# Substitutions in a minibinder for a putative pre-16S rRNA nuclease

The starting design is a helical minibinder of 83 residues, modelled against a putative pre-16S rRNA nuclease from Bacillota. Its third helix lies across the site, flanked by its first and fourth.

Target sequence: MRLMGIDFGDARVGIALSDPLGIMAQGYETLDNDGTDSLFYKIQSIIKEKEVTTIVIGLPKNMDNSEGFRADATKEFAQKLKSFTDAKIEFCDERLTTVSAHGMLSEMNVRGKKRKGAVDTLSAALILETYMRKNGF

Starting binder sequence: PKRIDRKEYLEVGRMLEEAKDVDEAMAILRDALRMWISQGVDSPMIIVSLIRLYRRLRRLLPPKDLEKARRTFKEIIDEAQRQ

The predicted pose of the binder on its target:
């Protein structure tokens, strides 16, 4: 069994995967989101190849715990993803994980292309790590 | 692009938990960096993995070592970025 973390965004989607034993989360890939089904077929391919059984999607909430249009878009993404896989879909509060990813990269002076390549997968890895820690992994 | 081997990542984590002091811990992270560079792992993936390992290490370190750890780790990340 393997878990997948997803940091969903309008232009890019960050993917993280756990090991098969569910012990550690690791950034895996950043996918383009061009607004077509291409995104979903790419995710489906990873799910099949890596035998993913649970998908954890970051849910962007406002700091007052309310939900806005980004949360709605994320829920729409999740609903459509259900038609591409039988994997269990869970949500994880992402309010602090994206900020943490940028903060960690800034603190370590990660810039430019390396930052762009790291931020989405780091955010996805933090989402997945948070879920795993909360659920006894 | 090549990915980091799971067993290697977990072993680095175990070595960090057993390190005698901050100097040994930083040497372990630097060795991990160089090993992954030699394997052809993408620099962003190395950076992400090292940052996550470093976060775990900071929770184990006494407060007196945190500034030295931060400074040395920045040098490690600078090296990772030059790849």
């Amino acid at each position: 069994m393997r878990l997948m973390g997803i940091d969903f965004g309008d232009a890019r989607v960050g993917i993280a995967l756990s090991d098969p034993l569910g012990i550690m989360a690791q950034g895996y890939e950043t996918l383009d989101n061009d607004g077509t089904d291409s995104l979903f077929y790419k995710i489906q391919s990873i799910i099949k190849e890596k035998e993913v059984t649970t998908i954890v999607i970051g849910l962007p909430k406002n700091m007052d715990n309310s939900e806005g249009f980004r949360a709605d878009a994320t829920k729409e993404f999740a609903q459509k993803l259900k038609s591409f896989t039988d994997a269990k879909i869970e949500f994880c509060d992402e309010r602090l994980t994206t900020v943490s990813a940028h903060g960690m990269l800034s603190e370590m002076n990660v810039r430019g292309k390396k930052r762009k390549g790291a931020v989405d997968t780091l955010s996805a890895a933090l989402i997945l790590e948070t879920y795993m820690r909360k659920n006894g992994f | 692009p090549k990915r980091i081997d799971r067993k290697e990542y977990l072993e680095v984590g175990r070595m960090l938990e057993e390190a005698k002091d901050v100097d040994e811990a930083m040497a372990i992270l630097r060795d991990a960096l160089r090993m992954w560079i030699s394997q052809g792992v993408d620099s962003p993936m190395i950076i992400v993995s090292l940052i996550r390992l470093y976060r775990r290490l900071r929770r184990l370190l006494p407060p007196k070592d945190l500034e030295k750890a931060r400074r040395t780790f920045k040098e490690i990340i600078d090296e990772a970025q030059r790849q």

Binder helix 3 meets the target's Met104, Ala118 and Leu122 and brings arginines toward its Glu129 and Arg133. Helix 1 rests against the target loop carrying Asp19 and Met24, while helix 4 covers the target from Glu107 to Arg111.

All structures and binding outcomes here are computational estimates, and none has been measured. Each step modifies the parent sequence, meaning the best design so far, and is judged against it.

## Step 1: p.Ile51Val/p.Gln81Phe

Binder Ile51 touches target Met104. Binder Gln81 hydrogen-bonds to the target backbone at Asn109 and Arg111 and leans on Val110. How would p.Ile51Val/p.Gln81Phe change predicted engagement?

Result: Predicted engagement weakens, so the parent sequence stays. The variant cannot be placed reliably on the target. Valine is shorter than isoleucine and phenylalanine lacks glutamine's hydrogen-bonding amide, so either could be responsible.

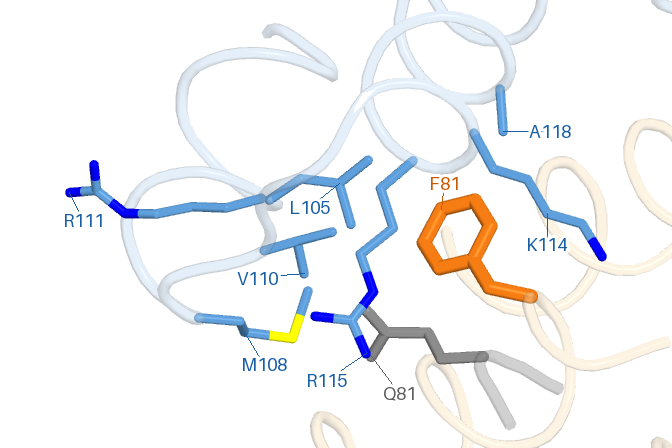
The p.Gln81Phe site, with the old side chain in gray, the new one in orange and target residues, including Met108, Val110 and Arg111, in blue. Here and below, any dashes link polar atoms that lie close in one sampled model; the text goes by what most predictions agree on, which may be fewer bonds.

## Step 2: p.Met45His

Binder Met45, in helix 3, only grazes target Gly27 and Tyr28. For modelled binding, is p.Met45His an upgrade or a downgrade?

Result: Neither; it is a predicted sideways move and is not kept. Histidine lies against target Tyr28 and hydrogen-bonds to its backbone. That bond may only repay the cost of taking polar groups out of water.

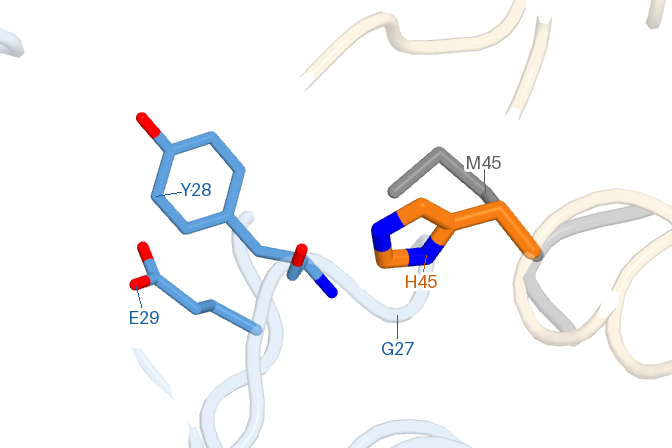
The p.Met45His site beside target Gly27, Tyr28 and Glu29.

## Step 3: p.Pro44Val/p.Ile77Trp

Binder Pro44, in helix 3, sits against target Lys114, Gly117 and Ala118. Binder Ile77, in helix 4, meets target Met108. Does p.Pro44Val/p.Ile77Trp leave predicted binding better or worse?

Result: Far worse in the prediction, and both substitutions are dropped. No dependable binding arrangement emerges. Tryptophan may be too bulky beside target Met108, although its effect cannot be separated from valine's.

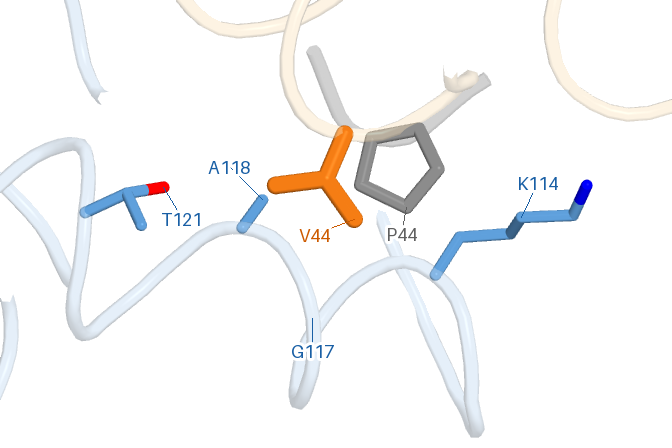
The p.Pro44Val substitution laid onto the parent's pose, near target Lys114, Gly117 and Ala118.

## Step 4: p.Val48Met

Binder Val48, in helix 3, nestles against target Ala118 and Leu122. What does p.Val48Met do to computed binding?

Result: It erodes computed binding, so valine stays. The variant's placement is uncertain. Methionine is also hydrophobic, which suggests that the difficulty lies in fitting a longer side chain between closely spaced helices.

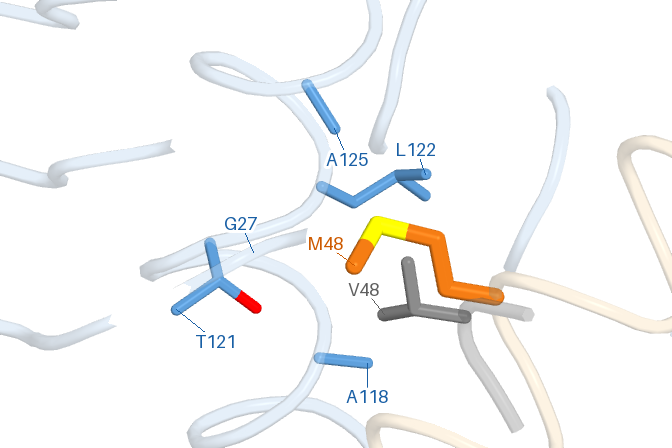
The p.Val48Met site with target Ala118, Thr121 and Leu122.

## Step 5: p.Ile4Thr/p.Lys74Asn

Binder Ile4, in the opening loop, brushes target Gln26, and binder Lys74, in helix 4, lies along target Met108. Does p.Ile4Thr/p.Lys74Asn improve predicted affinity?

Result: No, predicted affinity drops sharply, and the pair is discarded. The modelled complex is too uncertain to show why. Asparagine lacks lysine's long hydrocarbon stem and suits helices less well, but threonine could also contribute.

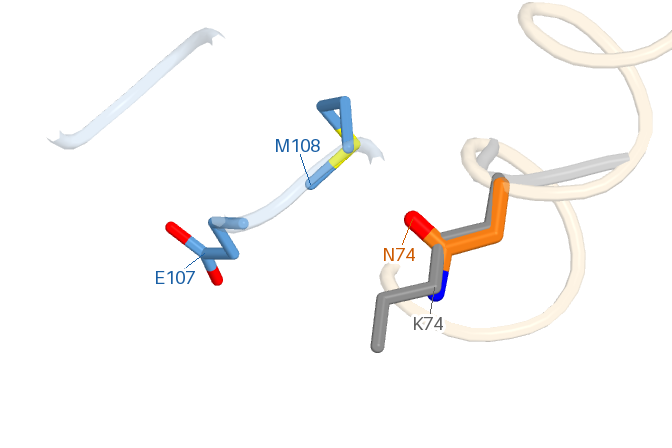
The p.Lys74Asn substitution laid onto the parent's pose, beside target Glu107 and Met108.

## Step 6: p.Arg56Lys

Binder Arg56, in helix 3, has no consistent partner on the target. Is p.Arg56Lys tolerated without loss of predicted affinity?

Result: Yes, with predicted affinity about unchanged, and arginine is retained. Lysine finds no lasting partner either, which probably explains why this charge-preserving exchange matters little.

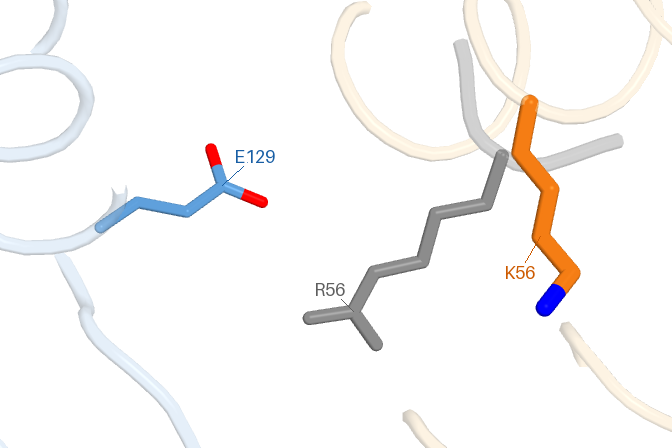
The p.Arg56Lys site with target Glu129.

## Step 7: p.Ile4Tyr/p.Val48Ile

Binder Ile4 makes glancing contact with target Gln26, while binder Val48 meets target Ala118 and Leu122. How would p.Ile4Tyr/p.Val48Ile change modelled engagement?

Result: Modelled engagement weakens, and neither substitution is kept. No trustworthy pose is available. Crowding by isoleucine's extra carbon would agree with step 4, but tyrosine's share is unknown.

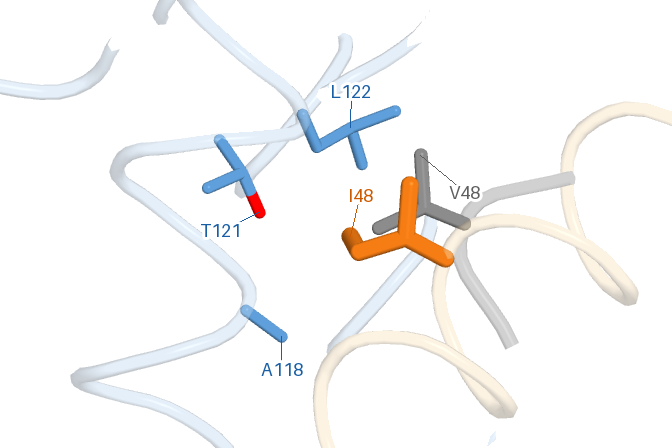
The p.Val48Ile site with target Ala118, Thr121 and Leu122.

## Step 8: p.Pro44Asp

Binder Pro44 contacts target Lys114, Gly117 and Ala118. For predicted binding, is p.Pro44Asp an upgrade or a downgrade?

Result: Neither; predicted binding is similar, and proline stays. Aspartate still touches target Gly117 and Ala118, though no longer Lys114. Both proline and aspartate suit the first turn of a helix, which may explain the tolerance. Proline itself appears dispensable, so its removal alone is unlikely to explain step 3.

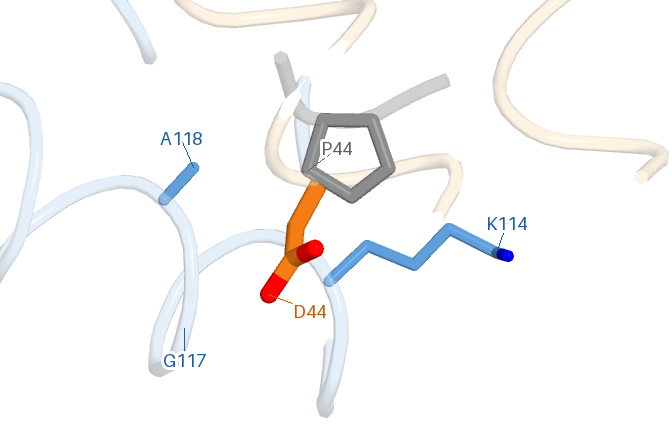
The p.Pro44Asp site with target Lys114, Gly117 and Ala118.

## Step 9: p.Arg55Lys

Binder Arg55, in helix 3, rests on target Met104 and forms a salt bridge with target Glu129. Does p.Arg55Lys leave computed binding better or worse?

Result: Neither; computed binding looks about equal, and the parent sequence stands. Lysine keeps the contact with target Met104 but loses the salt bridge, while binder Met45 settles against target Tyr28. The nonpolar stem may matter more here than the charge pairing.

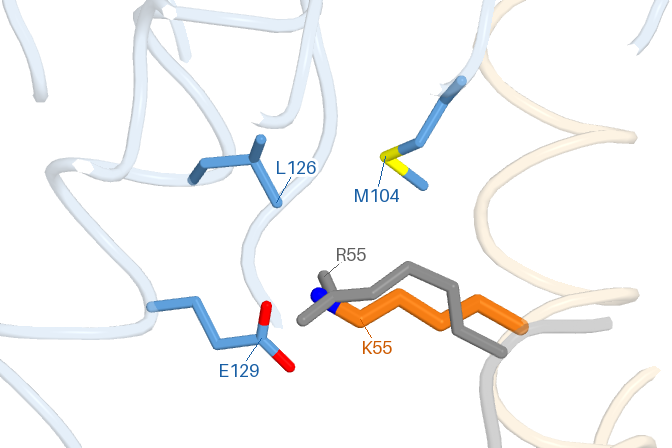
The p.Arg55Lys site with target Met104, Leu126 and Glu129.

## Step 10: p.Arg70Tyr

Binder Arg70, in helix 4, forms a salt bridge with target Glu107. Briefly, how does p.Arg70Tyr change predicted binding?

Result: It erodes predicted binding and is set aside. The variant's contacts cannot be assigned with confidence, but uncharged tyrosine cannot form a salt bridge, a plausible reason for the loss.

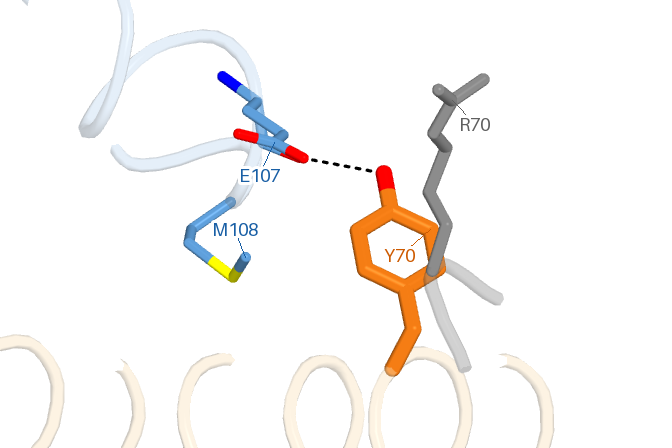
The p.Arg70Tyr site beside target Glu107 and Met108.

## Step 11: p.Gln81Glu

Binder Gln81, in helix 4, touches target Val110 and hydrogen-bonds to the backbone on either side of it. Does p.Gln81Glu improve expected affinity?

Result: No, expected affinity drops, so glutamine stays. The variant has no well-defined pose. Glutamate has nearly the same shape, but its charged side chain cannot donate hydrogen bonds. Neither can the phenylalanine of step 1, which suggests that this target loop needs a donor.

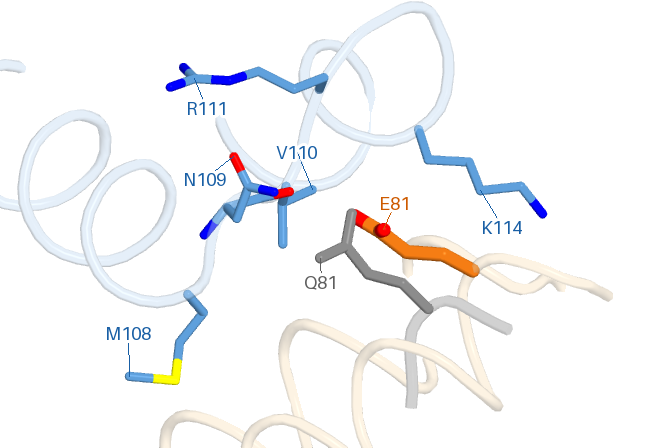
The p.Gln81Glu site with target Asn109, Val110 and Arg111.

## Step 12: p.Val48Phe

Binder Val48 fits against target Ala118 and Leu122. Is p.Val48Phe tolerated without loss of computed affinity?

Result: No, computed affinity falls, and the parent sequence is unchanged. The complex cannot be modelled reliably. Methionine and phenylalanine each fare worse alone, as does isoleucine in a pair, so the space probably admits little beyond valine.

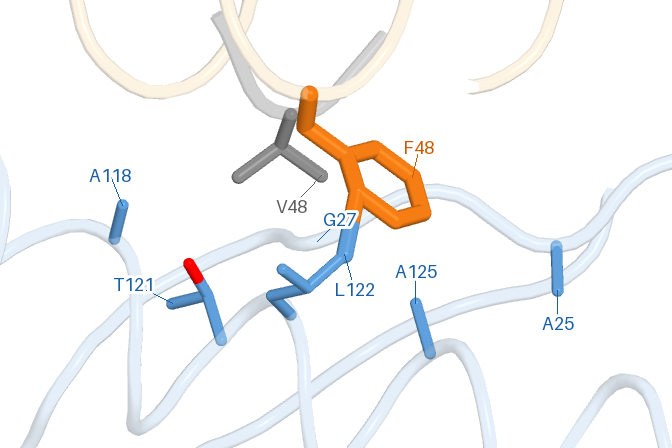
The p.Val48Phe site with target Ala118, Thr121, Leu122 and Ala125.

## Step 13: p.Arg6Glu

Binder Arg6, in helix 1, lies against target Asp19 and Met24. How would p.Arg6Glu change predicted engagement?

Result: Predicted engagement strengthens greatly, and this variant becomes the parent sequence. Glutamate forms a salt bridge with target Arg2 and touches target Asp19 and Pro20. Binder Tyr9 gains a hydrogen bond to the backbone of target Ala25, and binder Leu10 reaches target Asp19 and Ile23. Offering the target's arginine an opposite charge seems to seat the whole helix better.

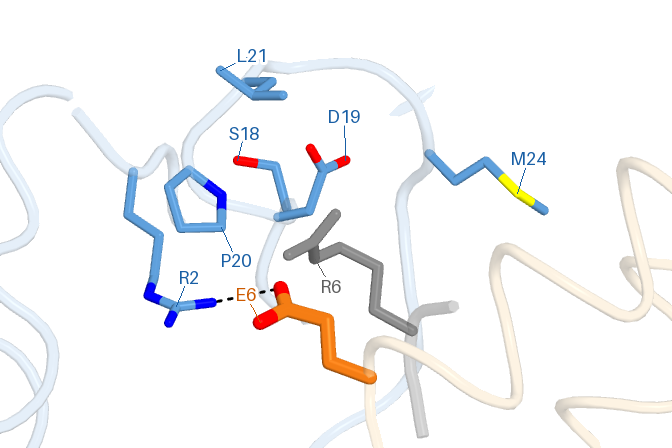
The p.Arg6Glu site with target Arg2, Asp19, Pro20 and Met24.

## Step 14: p.Arg55Ile/p.Arg59Glu

In the current parent sequence, Arg55 touches target Met104. Binder Arg59, one turn along helix 3, pairs with target Glu129 but sits near the like charge of target Arg133. For modelled binding, is p.Arg55Ile/p.Arg59Glu an upgrade or a downgrade?

Result: A large predicted upgrade, and both substitutions carry forward. Isoleucine keeps the contact with target Met104, glutamate forms a salt bridge with target Arg133, and binder Tyr54 now meets target Met108. Turning repulsion into attraction and supplying a fully nonpolar side chain could both help, but neither is tested alone.

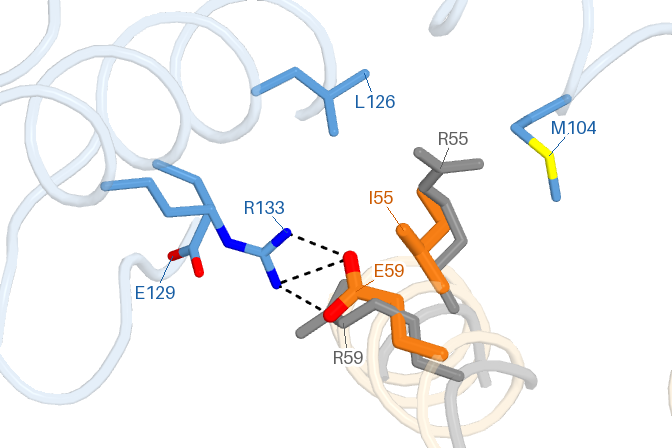
The p.Arg55Ile/p.Arg59Glu sites with target Met104, Leu126, Glu129 and Arg133.

## Step 15: p.Arg52Leu

Binder Arg52, in helix 3, now stretches over target Leu122 and Ala125 to a salt bridge with target Glu129. Does p.Arg52Leu leave predicted binding better or worse?

Result: Better in the prediction, and leucine joins the parent sequence. It contacts target Leu122, Ala125 and Leu126, while binder Arg56 takes over the bridge to target Glu129. Binder Glu6 loses touch with target Asp19. Leucine probably suits this hydrophobic patch because it covers the surface without bringing a charge into it.

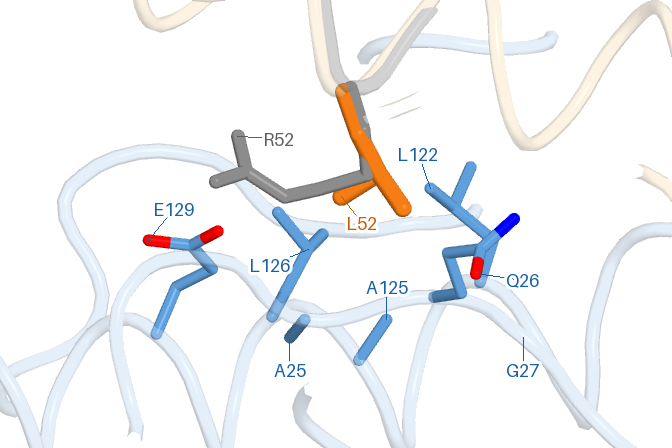
The p.Arg52Leu site with target Leu122, Ala125, Leu126 and Glu129.

## Step 16: p.Arg56Glu

Binder Arg56 now touches the target's Met24, pairs with its Glu129 and lies close to its Arg133. In short, how does p.Arg56Glu change computed binding?

Result: It leaves computed binding about as is and is not adopted. Glutamate only skims target Met24 and Arg133, and binder Glu6 regains contact with target Asp19. Losing an attraction and a repulsion together may roughly cancel out.

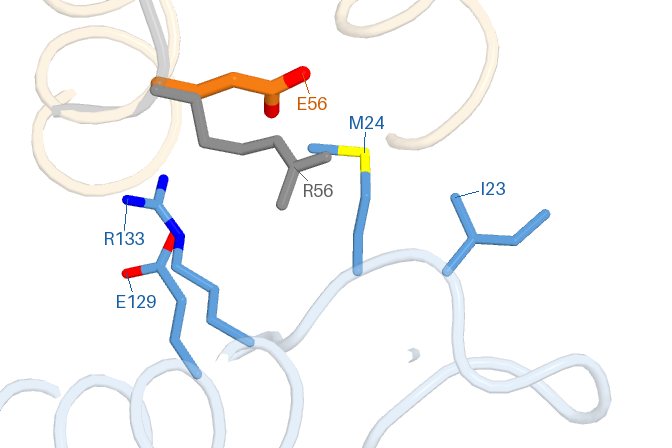
The p.Arg56Glu site with target Met24, Glu129 and Arg133.

## Step 17: p.Arg56His

Binder Arg56 still rests on target Met24, near the opposing charges of target Glu129 and Arg133. Does p.Arg56His improve predicted affinity?

Result: No, predicted affinity is steady, so arginine remains. Histidine keeps the contact with target Met24 but has neither the salt bridge nor the repulsion, and binder Glu6 again touches target Asp19. Together with the lysine and glutamate variants, this suggests that position 56 contributes little overall.

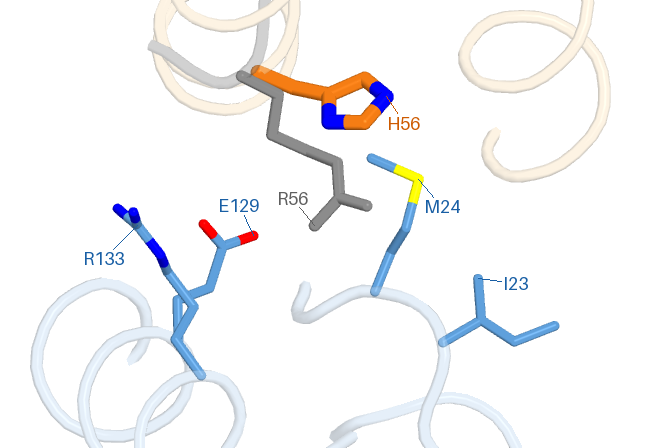
The p.Arg56His site with target Ile23, Met24, Glu129 and Arg133.

## The resulting design and what the target wants

The best design is that of step 15, carrying p.Arg6Glu/p.Arg52Leu/p.Arg55Ile/p.Arg59Glu. It is predicted to bind far better than the starting design, with a confidently modelled interface.

Final binder sequence: PKRIDEKEYLEVGRMLEEAKDVDEAMAILRDALRMWISQGVDSPMIIVSLILLYIRLRELLPPKDLEKARRTFKEIIDEAQRQ

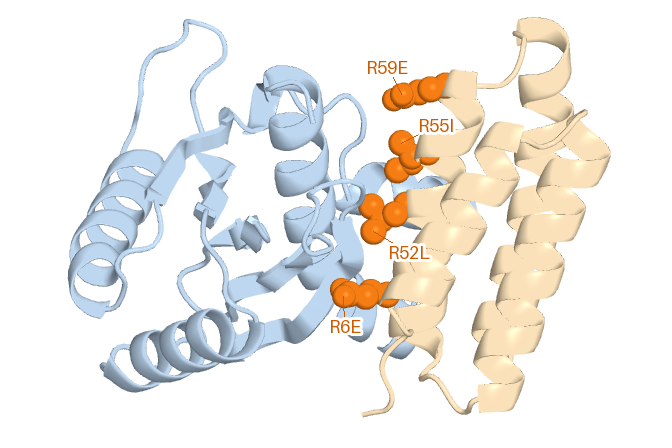
The whole final complex, with the target in pale blue, the binder in pale orange and side chains that differ from the start as orange spheres.

The predictions favor a hydrophobic face on binder helix 3. It has a compact Val48 against target Ala118 and Leu122, a leucine at 52 over target Leu122, Ala125 and Leu126, and Ile51, Tyr54 and Ile55 around target Met104. Binder Phe73, Lys74 and Ile77 extend that face around target Met108, although the evidence for keeping Ile51, Lys74 and Ile77 includes only paired substitutions.

Around this center, the predictions favor matched polar partners: binder Glu6 for target Arg2, binder Glu59 (tested only with Ile55) for target Arg133, and binder Arg70 for target Glu107. Binder Tyr9 and Gln81 supply hydrogen bonds to the target backbone. Binder positions 44, 45 and 56 accept the single substitutions tried, without predicted gain.

They disfavor larger side chains at binder position 48, loss of the amide at 81 or the positive charge at 70, and arginines facing the target's own arginines or its hydrophobic patch.